Nanobody mutations at the surface of a Mammaliicoccus glyoxalase

Target, a glyoxalase from Mammaliicoccus (possibly one domain of it): MYQLKNWDHVQLSAPKGSEDKARYFYCNQLGFKEVEKPESLRGNGGVWFNINQIDLHIGIEEEFEPLKKAHPAINVENLDDLKEHLTNEKIEFKADNRFPDANRIHLLDPFGNRLEFIEKQ

Starting nanobody: EVQLVESGGGLVQTGDSLRLSCAASGSIPRNRIDAWFRQAPGKQRELVARVMILDLLQYADFAKVRFTISRDTAKQTVYLQMSSLRPEDTAVYYCAVQTVEGDYWGQGTQVTVSS

Folding the sequences together gives this model.
Amino acid sequence: MYQLKNWDHVQLSAPKGSEDKARYFYCNQLGFKEVEKPESLRGNGGVWFNINQIDLHIGIEEEFEPLKKAHPAINVENLDDLKEHLTNEKIEFKADNRFPDANRIHLLDPFGNRLEFIEKQ
Amino acid sequence: EVQLVESGGGLVQTGDSLRLSCAASGSIPRNRIDAWFRQAPGKQRELVARVMILDLLQYADFAKVRFTISRDTAKQTVYLQMSSLRPEDTAVYYCAVQTVEGDYWGQGTQVTVSS
């Protein structure tokens, strides 16, 4: 009997040469830590990140095109503190507080990947 | 309300240069991705170049050597410098801006390169 458990990671894409911009955004601005890729995959480009139980991979895609609607959502505690931090980092976001059981924001990473941060009530 | 207006297109000869401009009116978020696309008759629209957030550049293979994208944030204007133009560069060129608030497209400017 197999059992599905939880996400192991999420992969987003970026164009060739994006690794340093990804490190700046995800590590310096959002507080992720870079994690080492397996030796067998180091030649493929890209960079892997972790924060808490969230594993995020930025993979290099030759003909990269950001998706308009598809995106991951990250649970957050103290969404208002995140909004203040994003403002201080000059990262613009779009808030949506119309739902009775959640507040959420959307933002773009440097490559146009959409990210959602959600705080459930 | 945001509007994008392209300019600088026209009829030129093989080997000529052109500089396209895309001027934005209205308030656009600072974190934005500016792009040029083109569409030749009977073909699908294709990426020419992008300037991403944090100024990373992306070029299509055909554009890497001959075209340069740049932007002037003070003027809310994006440029495409095209050099060594060829007849196969004949197309309608569109500018686009992607933001967290939405995507915006210009109406296009025709570039025609004669033999």

The site combined a nonpolar patch (Pro15, Phe64, Pro110, Phe111), a stretch around Glu92, Phe93 and Lys94 beside a strand carrying His106 to Leu108, and a loop bearing Glu65 and Lys68. The binder's CDR2 covered the patch, CDR1 met Glu92, and CDR3 lay across the strand. Numbering is sequential along each chain, without an antibody scheme. Every structure and effect on binding described here was predicted computationally, and none was measured. Each mutant was made from, and compared with, the best design so far, called the incumbent.

D103S was computed to be about neutral, and the starting design remained the incumbent. The binder's CDR3 Asp103 had formed a salt bridge with target Lys68, whereas serine found no lasting partner. That bridge appeared dispensable, although a new backbone hydrogen bond from binder Val100 to target Arg114 may have compensated.

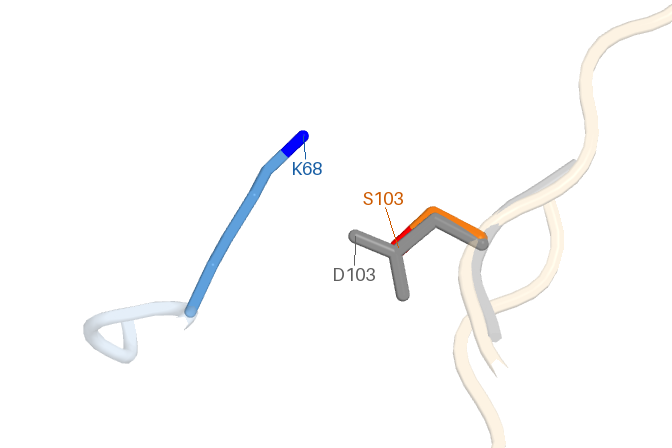
D103S beside target Lys68, with the old side chain gray, the new one orange and target residues blue. Throughout, dashed lines are the polar contacts of just the one model drawn; the text follows the consensus of the predictions, so the two can differ.

Q58F with E101L was disfavored by the calculation. In CDR2, Gln58 had rested against target Pro15 and hydrogen-bonded to the Phe64 backbone; phenylalanine could not make that bond and only grazed the area. In CDR3, Leu101 lay against target Lys94 as glutamate had, so position 58 was the likelier cause.

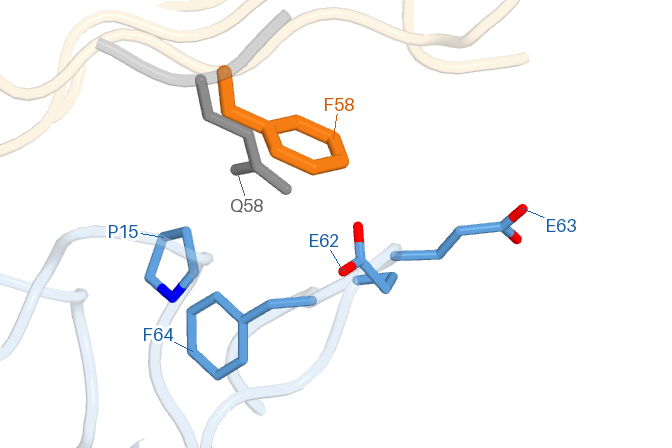
Q58F near target Pro15, Glu62, Glu63 and Phe64.

R50F was computed to be strongly unfavorable, and the complex could not be modelled reliably. Arg50 in CDR2 had both hydrogen-bonded to the target's Phe64 backbone and paired with Glu65. A phenyl ring can do neither, which suggested that this arginine was a polar anchor.

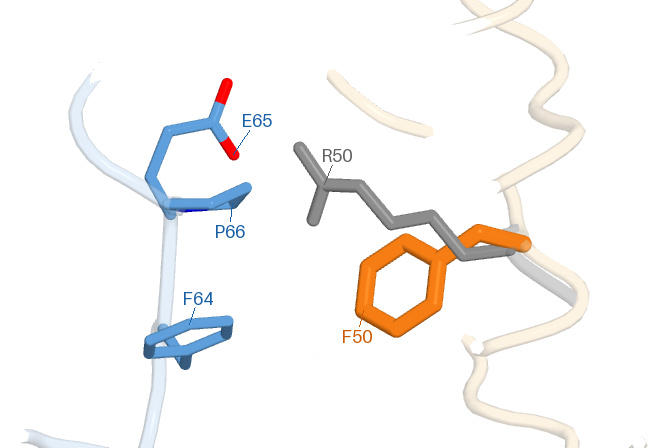
R50F laid onto the earlier design's pose, by target Phe64, Glu65 and Pro66.

The calculation strongly disfavored R30T, I33S and E101D together. In CDR1, Thr30 kept the backbone hydrogen bond to target Glu92 and added a side-chain bond, but Ser33 gave up isoleucine's packing on target Phe111. The shorter Asp101 scarcely reached target Lys94. Lost packing plausibly outweighed the polar gain.

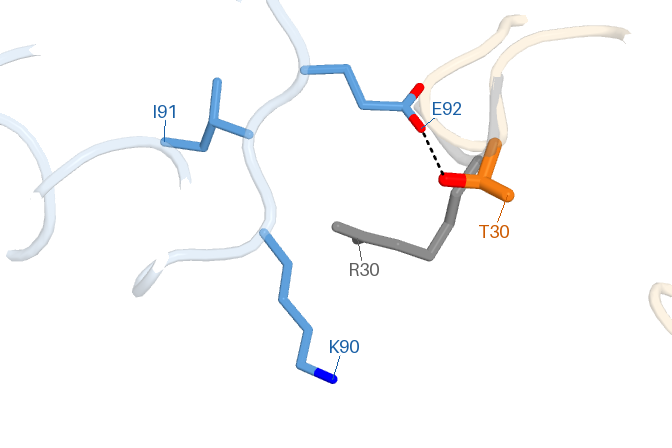
R30T beside target Lys90, Ile91 and Glu92.

Combining I53V, L56R and E101D was also strongly disfavored, leaving no trustworthy binding mode. In CDR2, Ile53 had lain against target Pro110, with a hydrogen bond between their backbones, while Leu56 had covered target Pro15, Ser18 and Phe111. A charge on that largely nonpolar surface was a reasonable suspect, though the mutations were not separated.

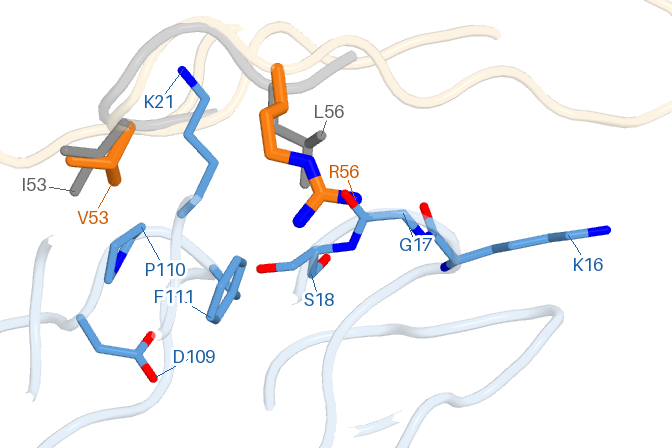
I53V and L56R laid onto the earlier design's pose, near target Ser18, Lys21, Pro110 and Phe111.

The mutant carrying P29I, R30D and L56F was computed to be highly unfavorable and likewise had no dependable placement. Binder Pro29 had only brushed target Glu92, and Arg30 had bonded to it through the backbone. Aspartate may have been repelled by that glutamate, or phenylalanine may have been too bulky for Leu56's place.

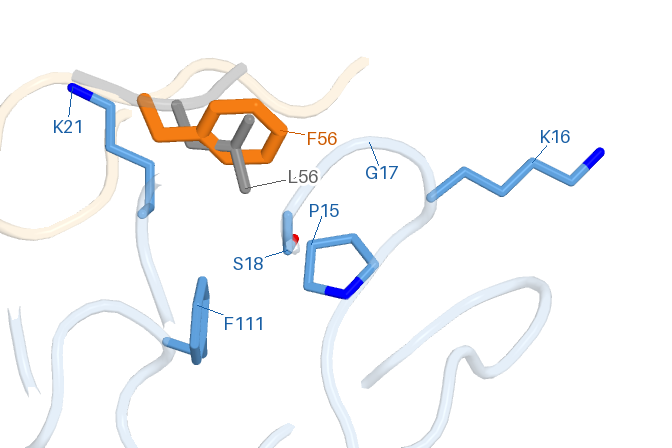
L56F near target Pro15, Ser18, Lys21 and Phe111.

I53T with L54I was disfavored. Thr53 lost the backbone bond and most of the packing with target Pro110. Its CDR2 neighbor Leu54 had bonded through its backbone to target Lys21 and contacted Lys21, Tyr24 and Pro110, none of which isoleucine held. A new salt bridge from binder Glu101 to target Lys94 apparently did not offset the loosened loop.

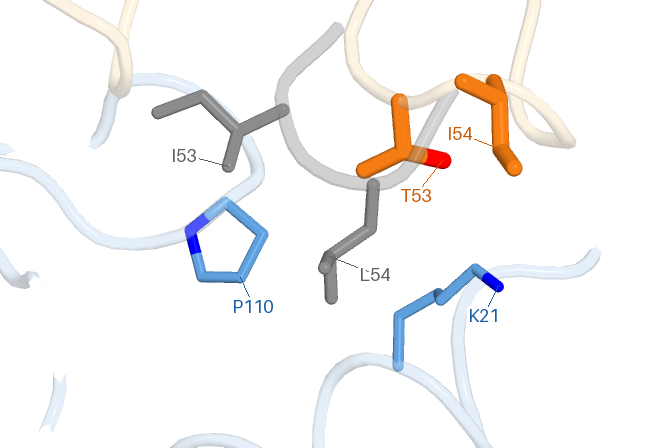
L54I and I53T near target Lys21 and Pro110, with the old binder laid onto the new pose.

Together, Q58Y, T99V and D103H were computed to be very unfavorable. Tyr58 still met target Pro15 but hydrogen-bonded to the backbone of Glu62 instead of Phe64. His103 replaced the Lys68 salt bridge with packing, and CDR3 position 99 remained marginal. Since losing that bridge had been tolerated before, suspicion fell on the ring at 58, especially as binder Leu56 also left target Pro15.

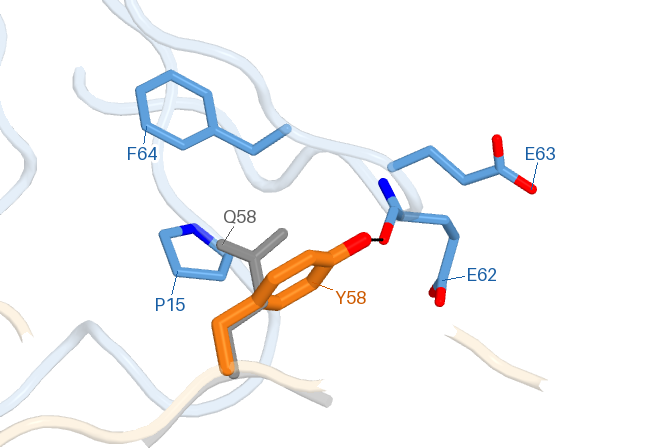
Q58Y near target Pro15, Glu62, Glu63 and Phe64.

M52T alone was strongly disfavored by the calculation, and no reliable complex emerged. Met52 in CDR2 had reached target Pro15, Phe64 and Phe111. Threonine was probably too short and polar to fill the space among them.

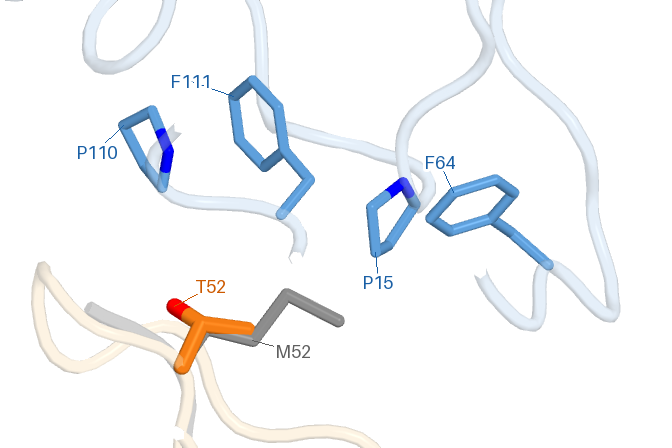
M52T near target Pro15, Phe64, Pro110 and Phe111.

V100I with E101F was computed to be favorable and became the incumbent. In CDR3, Ile100 kept valine's contacts with target Phe93, Lys94, His106 and Leu107 and extended to Leu108. Phe101 lay against both Phe93 and Lys94, where glutamate had met only the lysine. Broader nonpolar coverage was the likely benefit, since even lysine offers a hydrocarbon stem to pack against.

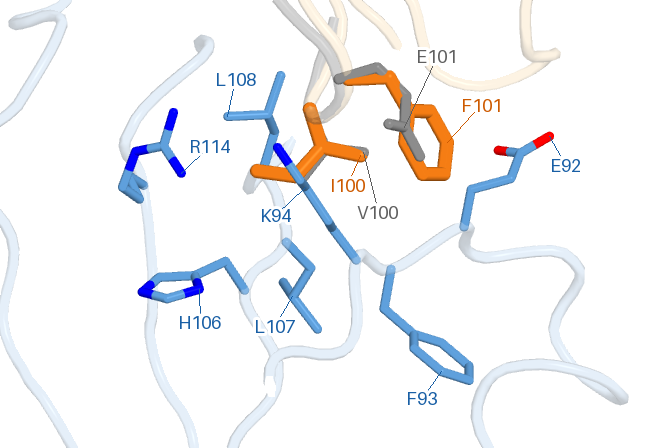
V100I and E101F against target Phe93, Lys94, His106, Leu107 and Leu108.

The calculation strongly disfavored R50K with L54F. Lys50 preserved the salt bridge to target Glu65 but not the bond to the Phe64 backbone. Phe54 retained leucine's contacts, yet binder Met52 came away from target Phe64 and Phe111. Either mutation could have shifted CDR2, and keeping the charge was not enough in this pair.

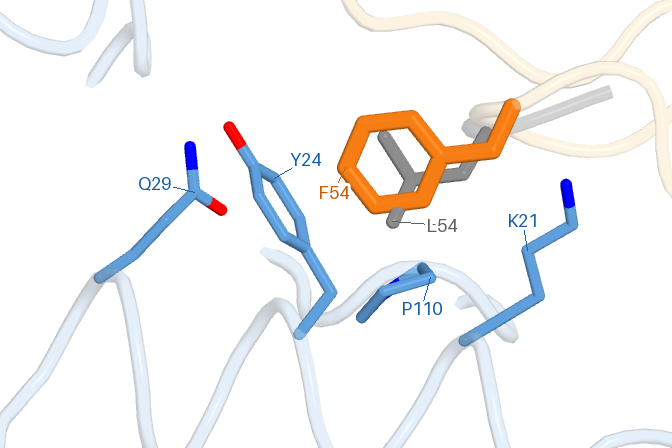
L54F near target Lys21, Tyr24, Gln29 and Pro110.

N31D, T99S and F101Y were computed to make little difference, so the incumbent stayed. Asp31 in CDR1 kept asparagine's hydrogen bonds with target Glu92 despite bringing like charges close. Ser99 remained peripheral, and Tyr101 held target Lys94 while exchanging Phe93 for Glu92. This edge of the interface seemed tolerant.

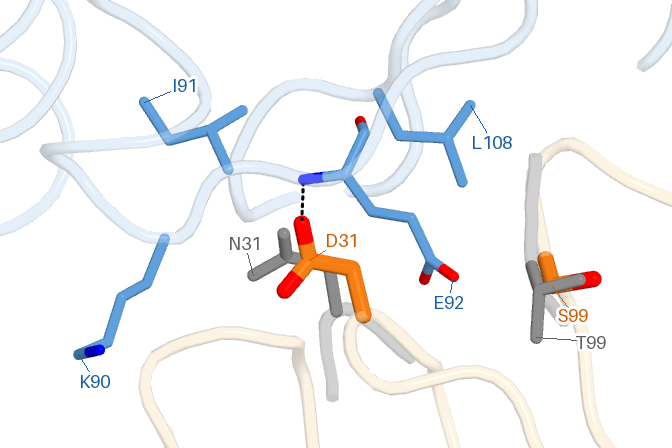
N31D and T99S near target Lys90, Ile91, Glu92 and Leu108.

M52F was favored by the calculation and was carried forward. Phenylalanine met the same target residues as methionine: Pro15, Phe64 and Phe111. The gain therefore probably came from fit, with a larger, more rigid side chain filling an aromatic recess that threonine could not.

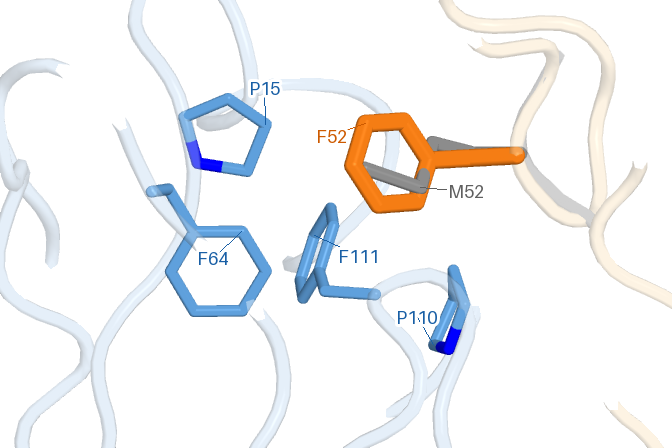
M52F among target Pro15, Phe64, Pro110 and Phe111.

R50N with I53P was computed to be strongly unfavorable. Asn50 lost the salt bridge to target Glu65. Pro53 still touched target Pro110 but lost the backbone hydrogen bond, consistent with proline having no amide hydrogen. Binder Leu54 also lost its bond to target Lys21, so CDR2 was loosened at several points.

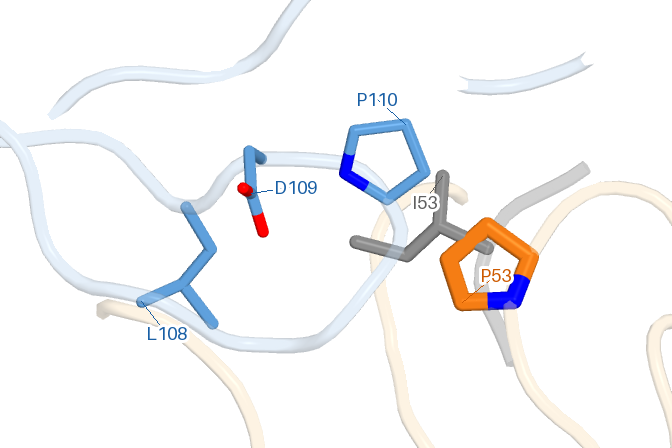
I53P beside target Leu108, Asp109 and Pro110.

The calculation favored P29A, N31Q and Q98Y, making this mutant the incumbent. Ala29 withdrew from target Glu92, while Gln31 kept the hydrogen bonds there and packed against Ile91. In CDR3, Gln98 had by then only skimmed the target, whereas tyrosine settled against Lys68, Leu108 and Gly112. The ring's added coverage offered the simplest explanation, though it was not tested alone.

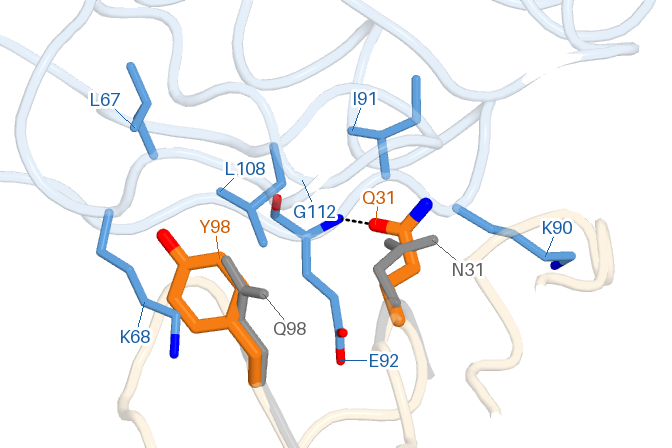
N31Q and Q98Y near target Lys68, Ile91, Glu92, Leu108 and Gly112.

T99N with I100Y was strongly disfavored. Position 99 stayed marginal, but Tyr100 left target His106, Leu107 and Leu108 and lay against Glu92, Phe93 and Lys94. Binder Phe101 lost target Phe93 as well. Tyrosine was probably too large for isoleucine's seat and crowded its neighbor.

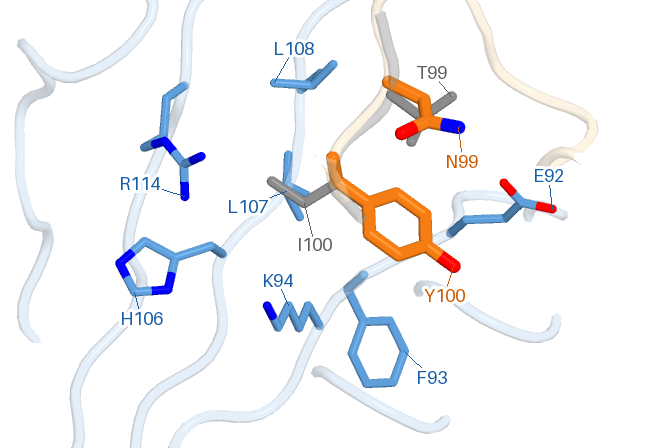
I100Y and T99N near target Glu92 to Lys94 and His106 to Leu108.

The reversion Q31N was computed to be essentially neutral and was not kept. Asparagine preserved the bonds with target Glu92 and traded packing on Ile91 for packing on Glu92 and a bond to the Lys90 backbone. The earlier gain thus probably owed more to Q98Y or P29A.

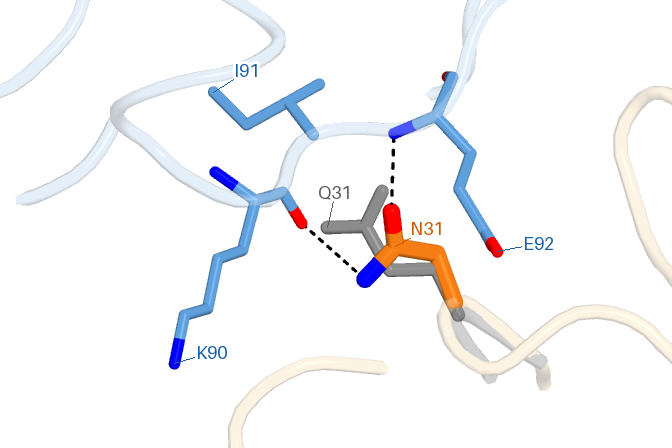
Q31N beside target Lys90, Ile91 and Glu92.

Restoring valine with I100V made no appreciable difference in the calculation, and Ile100 stayed. Valine covered the same target residues, Phe93, His106, Leu107 and Leu108, along with Lys94. Either branched side chain fitted, which pointed to E101F as the main contributor when the two positions changed together.

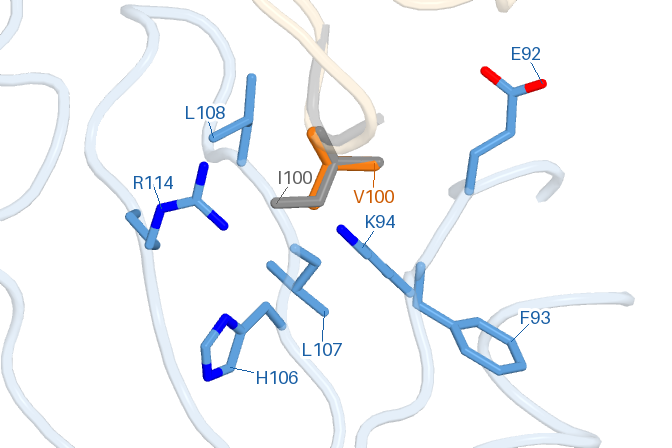
I100V against target Phe93, Lys94, His106, Leu107 and Leu108.

I33H was computed to be highly unfavorable. Ile33 in CDR1 had by then only brushed target Pro110, Phe111 and Gly112, and histidine touched little either, so direct contacts did not explain the result. However, binder Arg50 lost its bond to the target's Phe64 backbone and Tyr98 left target Leu108, suggesting that Ile33 helped position neighboring loops.

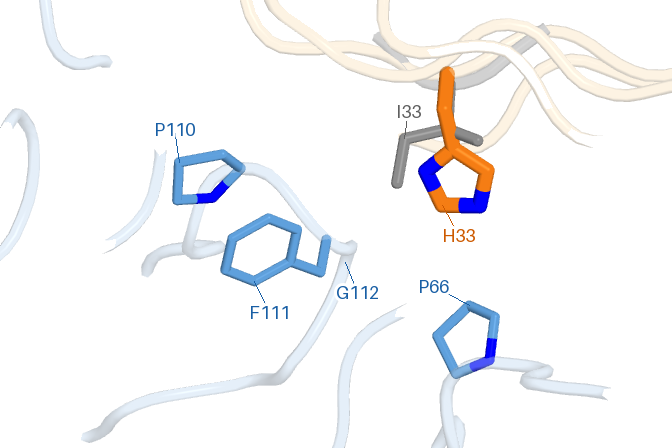
I33H near target Pro66, Pro110, Phe111 and Gly112.

The best design carried P29A, N31Q, M52F, Q98Y, V100I and E101F. It was computed to be far more favorable than the start, with a confidently predicted interface.

Final nanobody: EVQLVESGGGLVQTGDSLRLSCAASGSIARQRIDAWFRQAPGKQRELVARVFILDLLQYADFAKVRFTISRDTAKQTVYLQMSSLRPEDTAVYYCAVYTIFGDYWGQGTQVTVSS

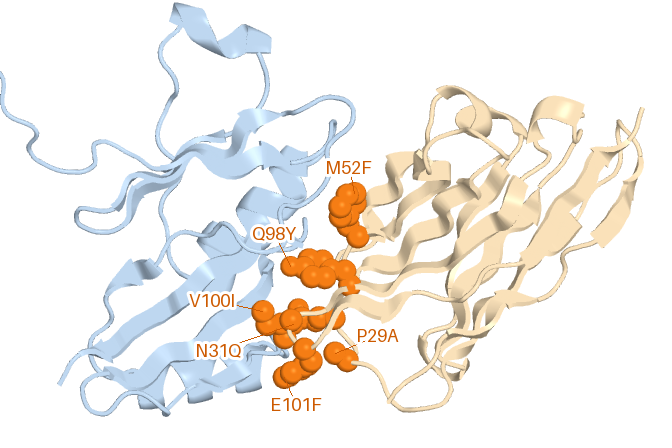
The final complex, with the target pale blue, the binder pale orange and side chains differing from the start as orange spheres.

Overall, the predictions favored a firmly seated CDR2. Binder position 50 called for arginine, engaging target Glu65 and the Phe64 backbone, and position 52 for a large hydrophobe, with phenylalanine the best tried. Ile53, Leu54, Leu56 and Gln58 were best left in place, although they were only changed in combinations. In CDR3, the predictions favored valine or isoleucine at 100, flanked by aromatic residues at 98 and 101 against the target's Leu108 and Lys94. CDR1 held target Glu92 largely through backbone bonds, and positions 31 and 103 allowed some variation. The clearest changes to avoid were replacing Arg50, putting a small polar residue at 52, or substituting a polar residue for Ile33. Rings at 58 or 100 and proline at 53 also appeared only in disfavored mutants.